A binder for this site on a MarR family transcriptional regulator from Nitrobacteraceae has to cover a largely helical surface where hydrophobic side chains lie among acidic and basic ones. Burying the greasy patches is favorable, but stripping water from the neighboring charges is costly unless they find new partners.

The target: MIAPLVSDLDEQERALLAMDVAWVQWRSEFRQKIVAGGDKPVRSIFEADMIFAIVAHHALKGRPVTLKELATYFGSIATEATISRHIDDMVKNSLVERRLDGKDRRRMFLIPTRRLEGIGHQFEQARLRIMREHGFVWNGGKSTE

The starting design, a 63-residue minibinder with two helices: HEETPEEREERRQELLAALAAIIQELQYLVVLYKAAGIDPEIVRQAEQPLAIRQAIYRKIAAQ

All structures, and all verdicts on whether binding rose or fell, were computed rather than measured. Each mutant was made from the running best, and its substitutions were carried forward only if it did better.

## Mutant 1

The binder bearing E14K, L15E and L32M was predicted to stick to the target better than the starting design, and became the running best. All three lay in helix 1. Lys14 reached target Val21, where glutamate had made no lasting contact, Glu15 retained leucine's contact with target Leu17, and Met32 kept target Met50, Ile54 and Tyr73 but lost Phe74. The binder also shifted, its Arg8 leaving the target's N-terminus and its Ile60 meeting target Leu17, so no single substitution could be credited.

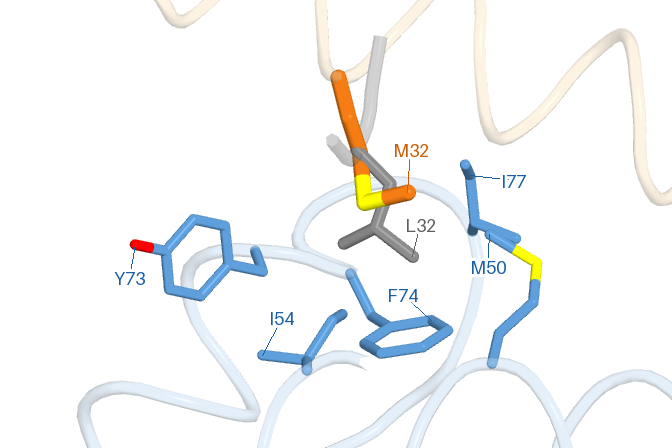
L32M, with the old side chain in gray, the new one in orange, and target Met50, Ile54, Tyr73, Phe74 and Ile77 in blue. Each close-up shows one of several predicted models, with close polar atoms joined by dashes; the text counts only contacts that most of the models share.

## Mutant 2

Modeled next were Y28A and K59M, which appeared to impair binding severely. Binder Tyr28 had rested against target Met50 and Ile77, while Lys59, in helix 2, had paired with target Glu13. No reliable complex emerged, but alanine cannot fill a ring's space and methionine cannot form a salt bridge, so either loss may have mattered.

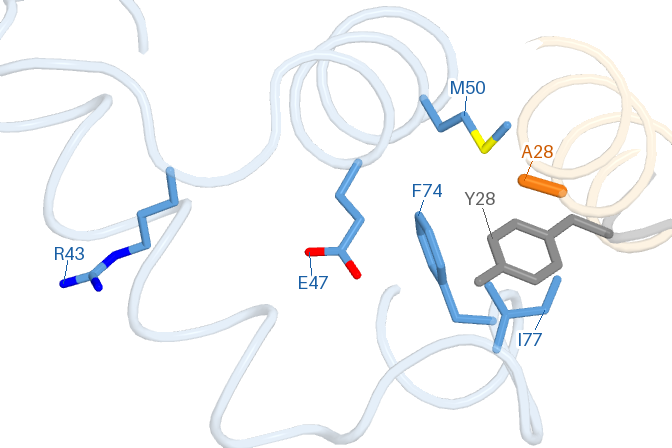
Y28A beside target Arg43, Met50 and Ile77.

## Mutant 3

With L26Q and I52D, the predicted grip on the target was looser than before. Binder position 26 made no persistent contact in either form, and position 52 only grazed target Leu16, so the contacts did not explain the decline. Two polar replacements may have weakened the binder's own hydrophobic packing.

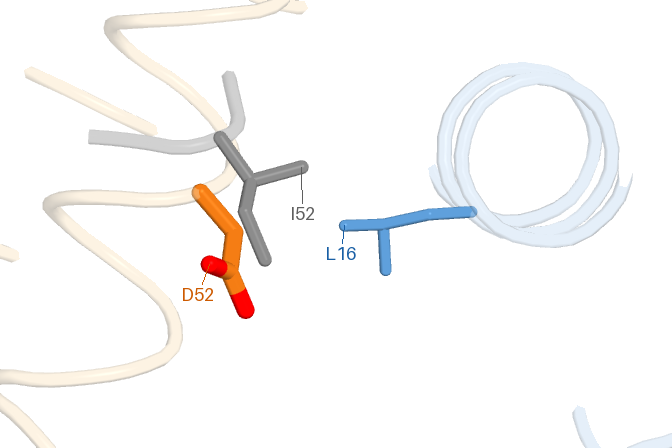
I52D near target Leu16.

## Mutant 4

The computed effect of A21F and K59M on affinity was strongly detrimental. Binder Ala21 had touched only target Phe46, and phenylalanine added Val24, Arg27 and Val42. Binder Met59 stayed against target Leu9 but gave up the salt bridge to Glu13. The ring may have crowded the interface, or the lost charge pair may have outweighed the extra packing.

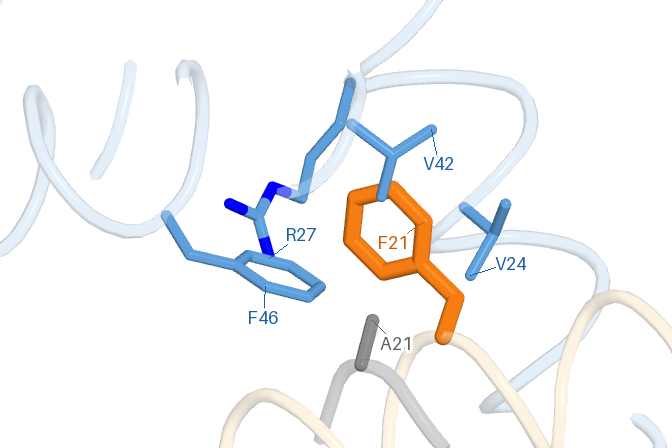
A21F among target Val24, Arg27, Val42 and Phe46.

## Mutant 5

Y28M and A36M left the design a stronger predicted binder, and both were kept. Met28 preserved tyrosine's contacts with target Met50 and Ile77 and added Arg43. Farther along helix 1, Met36 reached target Tyr73, whereas alanine had no steady partner in the running best. Methionine's long, flexible chain plausibly fitted the surface better at one or both positions.

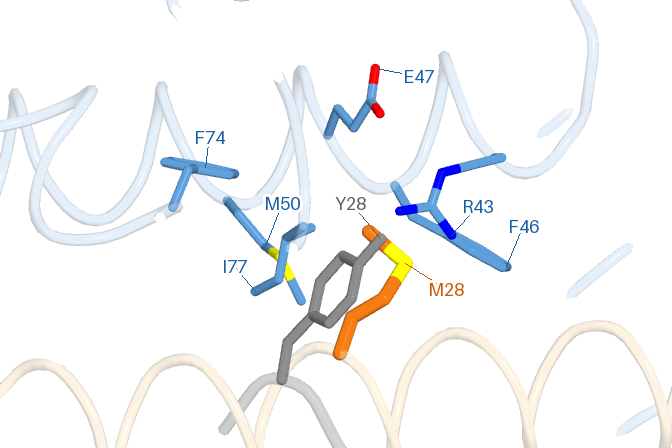
Y28M with target Arg43, Phe46, Met50 and Ile77.

## Mutant 6

Edited by E15L and I56Y, the binder was expected to bind much less strongly. Its Glu15 had formed a salt bridge with target Arg14 and touched Leu17, and its Ile56 had lain against target Leu9 and Glu13. The mutant could not be placed with confidence. Since the starting design had tolerated Leu15, the bulky tyrosine was the likelier culprit, though it was never tried alone.

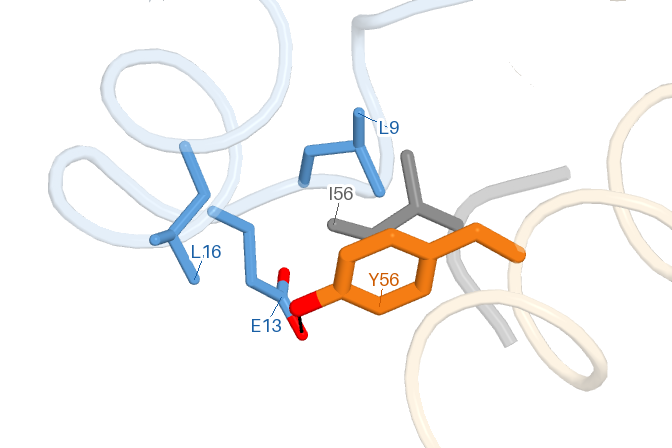
I56Y beside target Leu9, Glu13 and Leu16.

## Mutant 7

The binder bearing E25Y and R53L was predicted to stick far worse than the running best. Binder Glu25 had paired with target Arg27, and binder Arg53 with target Asp20, giving each helix a charged anchor. Neither replacement could form a salt bridge, which may be why no convincing bound arrangement was found.

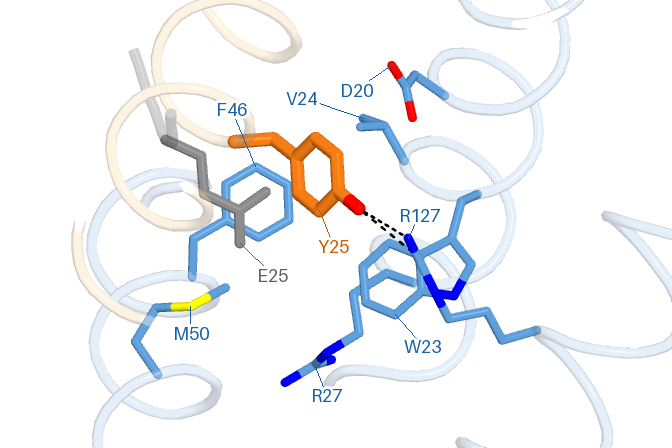
E25Y with target Asp20, Trp23, Arg27 and Phe46.

## Mutant 8

In the model, E15D and M28L appeared to impair binding greatly. The binder's shorter Asp15 still touched target Leu17 but lost the salt bridge to Arg14, and its branched Leu28 kept target Met50 and Ile77 but lost Arg43. Both substitutions looked conservative, yet each sacrificed reach, a plausible cause of the drop.

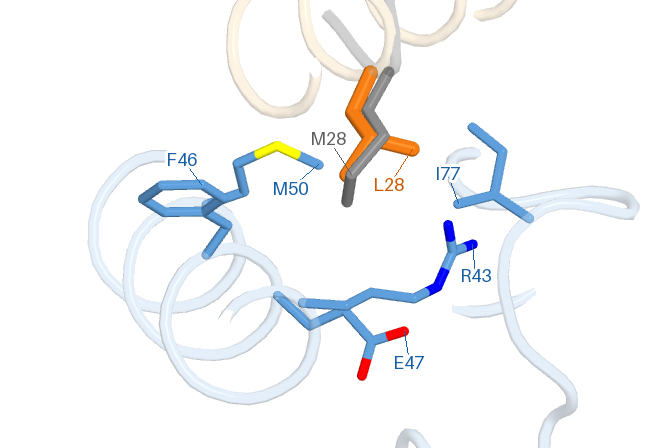
M28L beside target Arg43, Met50 and Ile77.

## Mutant 9

The predicted grip of the M32L and P49Q mutant was tighter than before, making it the running best. Binder Met32 had by then been touching target Ile54, Tyr73 and Phe74; leucine held these and added Met50 and Ile77, although binder Met28 let go of the latter. Position 49 had no stable target contact either way, but removing a proline may have steadied helix 2. Leucine's return also suggested that L32M had been a passenger in the first mutant.

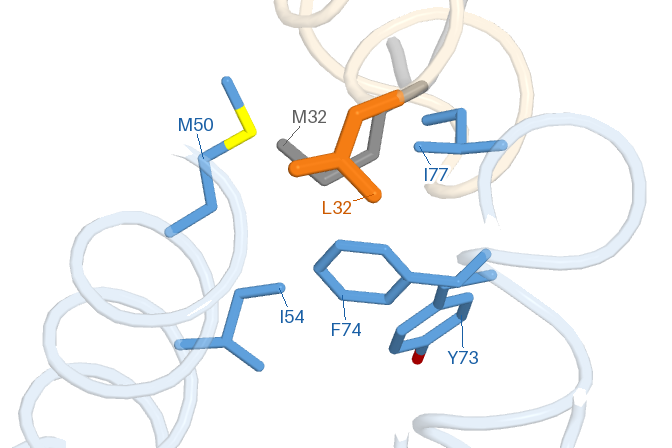
M32L among target Met50, Ile54, Tyr73, Phe74 and Ile77.

## Mutant 10

The expected effect of E15W and M28Y on affinity was detrimental. Binder Trp15 extended beyond target Leu17 to Ile2 and Val6. Binder Tyr28 hydrogen-bonded to target Arg43 and traded Phe46 for Ile77, while binder Lys14 lost target Val21. The new contacts apparently did not repay the cost of accommodating two large rings.

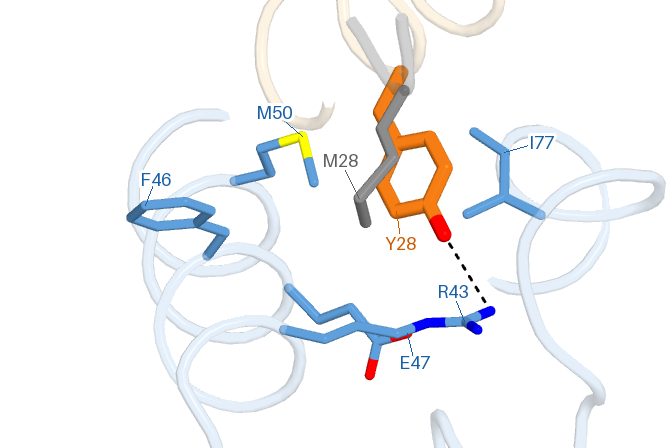
M28Y with target Arg43, Phe46, Met50 and Ile77.

## Mutant 11

E15M, L32Y and K59R left a much weaker binder in the prediction. Binder Met15 added target Leu5, and binder Arg59 preserved lysine's contacts. Binder Tyr32 gained target His58 but lost Met50, Phe74 and Ile77, and the whole binder shifted. Tyrosine may have been too large for the hydrophobic patch that leucine had fitted.

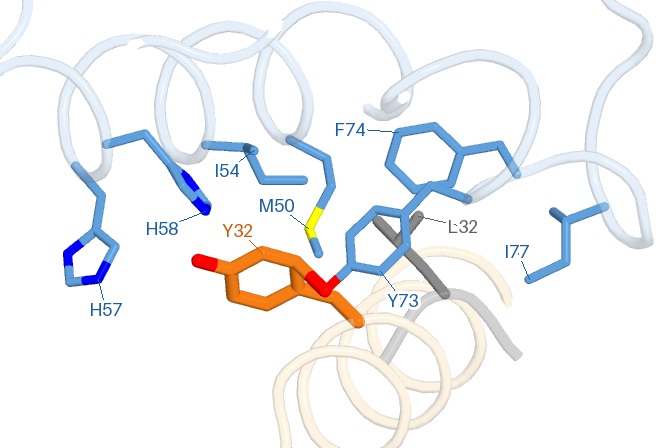
L32Y among target Met50, Ile54, His58, Tyr73 and Phe74.

## Mutant 12

With L32E and I60T, the binder was computed to bind far less strongly. Its Glu32 retained only target Ile54 and Tyr73, and its Thr60 merely brushed target Leu9 and Leu17, against which isoleucine had packed. Both substitutions put polar groups against greasy surfaces, probably adding a desolvation cost to the loss of packing.

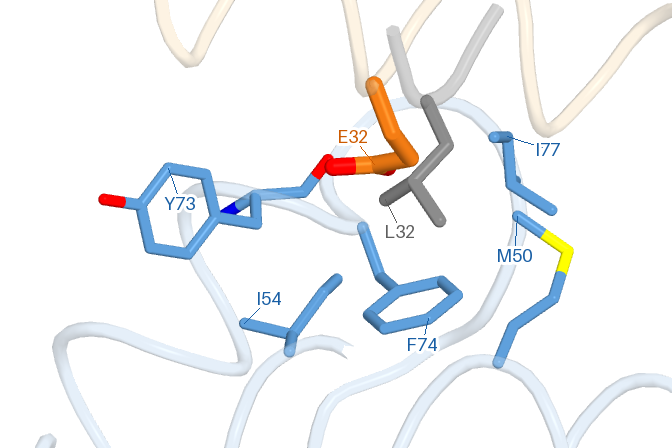
L32E beside target Met50, Ile54, Tyr73, Phe74 and Ile77.

## Mutant 13

The binder bearing R53K, R58K and A62E, all in helix 2, was predicted to stick worse than the running best. Lys53 kept the salt bridge to target Asp20 but lost arginine's contact with Leu16, while positions 58 and 62 made little or no contact before or after. Arginine's broad guanidinium group may therefore have supplied useful packing as well as charge.

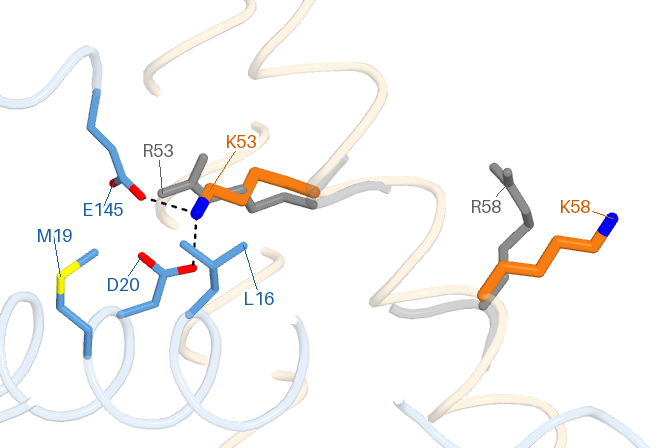
R53K and R58K with target Leu16, Met19 and Asp20.

## Mutant 14

Modeled together, K14E, E15I and I60L appeared to impair binding. Binder Glu14 lost lysine's contacts with target Val21 and Gln25. Binder Ile15 added target Ile2 and Leu5, and binder Leu60 exchanged target Leu9 for Val6. As with tryptophan and methionine at position 15, extra contact with the target's N-terminus came without a net gain.

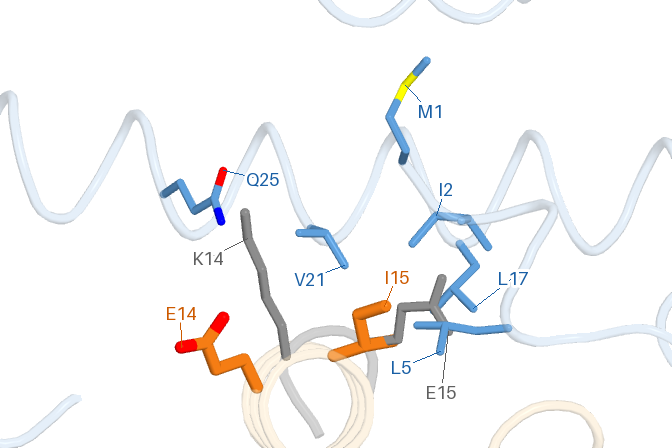
E15I and K14E with target Ile2, Leu5, Leu17, Val21 and Gln25.

## Mutant 15

The modeled grip of the A18M and E25R mutant was far looser than before. Binder Met18 kept target Val21 and Val24 and added Gln25. Binder Arg25 lay against target Trp23, Phe46 and Met50, but the salt bridge to Arg27 was gone. Reversing the charge near that arginine was the likelier problem, although bulk at position 18 may have contributed.

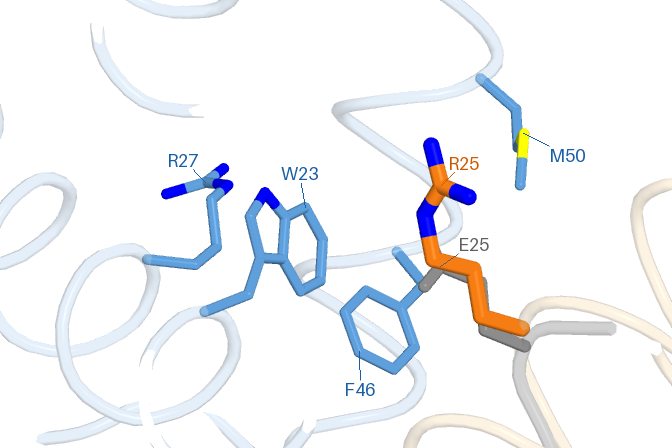
E25R among target Trp23, Arg27, Phe46 and Met50.

## Mutant 16

The predicted effect of Q24H, L32N and I52L on affinity was unfavorable. Binder position 24 moved from target Phe46 to Arg43, and binder Leu52 settled against target Leu16, which isoleucine had only grazed. Binder Asn32 lost target Met50, Phe74 and Ile77, again suggesting that a polar side chain suited this patch poorly.

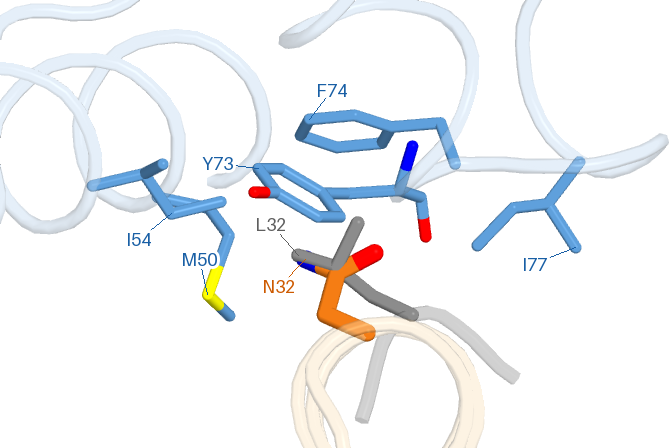
L32N beside target Met50, Ile54, Tyr73, Phe74 and Ile77.

## Mutant 17

Given K14D, M28V and R53W, the binder was expected to bind much less strongly. Its Lys14 had touched target Val21 and Gln25, its Met28 had spanned target Arg43, Phe46 and Met50, and its Arg53 had paired with target Asp20. With no trustworthy complex to inspect, shorter reach at the first two positions and a lost salt bridge at the third remained only plausible causes.

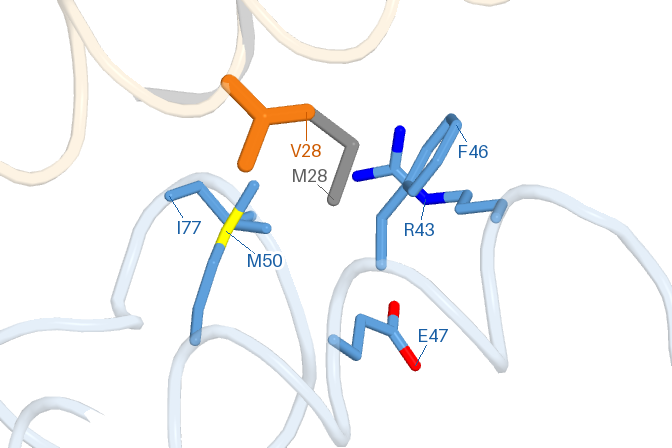
M28V, with the mutant laid onto the earlier design's pose, beside target Arg43, Phe46 and Met50.

## The final design

The best design overall was mutant 9, which differed from the start by E14K, L15E, Y28M, A36M and P49Q. It was predicted to bind far better than the starting design, through a confidently modeled interface.

Its sequence: HEETPEEREERRQKELAALAAIIQELQMLVVLYKAMGIDPEIVRQAEQQLAIRQAIYRKIAAQ

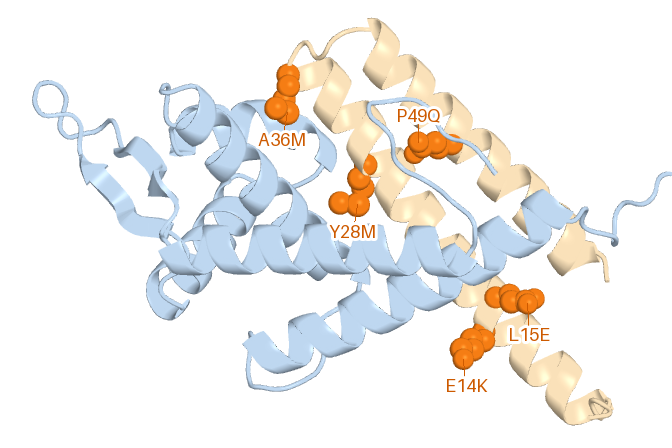
The final complex, with the target in pale blue, the binder in pale orange and the side chains that differ from the start as orange spheres.

## What this target wants

The predictions favored fitted, nonaromatic hydrophobic side chains along binder helix 1: leucine at 32 against target Met50, Ile54, Tyr73, Phe74 and Ile77, methionine at 28 across target Arg43, Phe46 and Met50, and methionine at 36 against target Ile54 and Tyr73. On helix 2, they favored isoleucines at 56 and 60 around target Leu9.

They also favored complementary charges, with binder Glu25, Arg53 and Lys59 meeting target Arg27, Asp20 and Glu13, respectively. Elsewhere in the binder, the preferred combination had Lys14 and Glu15, small alanines at 18 and 21, and glutamine in place of proline at 49.

The mutants that fared worse suggested avoiding broken salt bridges, polar side chains at binder positions 32 and 60, shorter ones at 28, and bulk added merely to touch more of the target. Because every mutant combined substitutions, each of these single-position preferences remained an inference.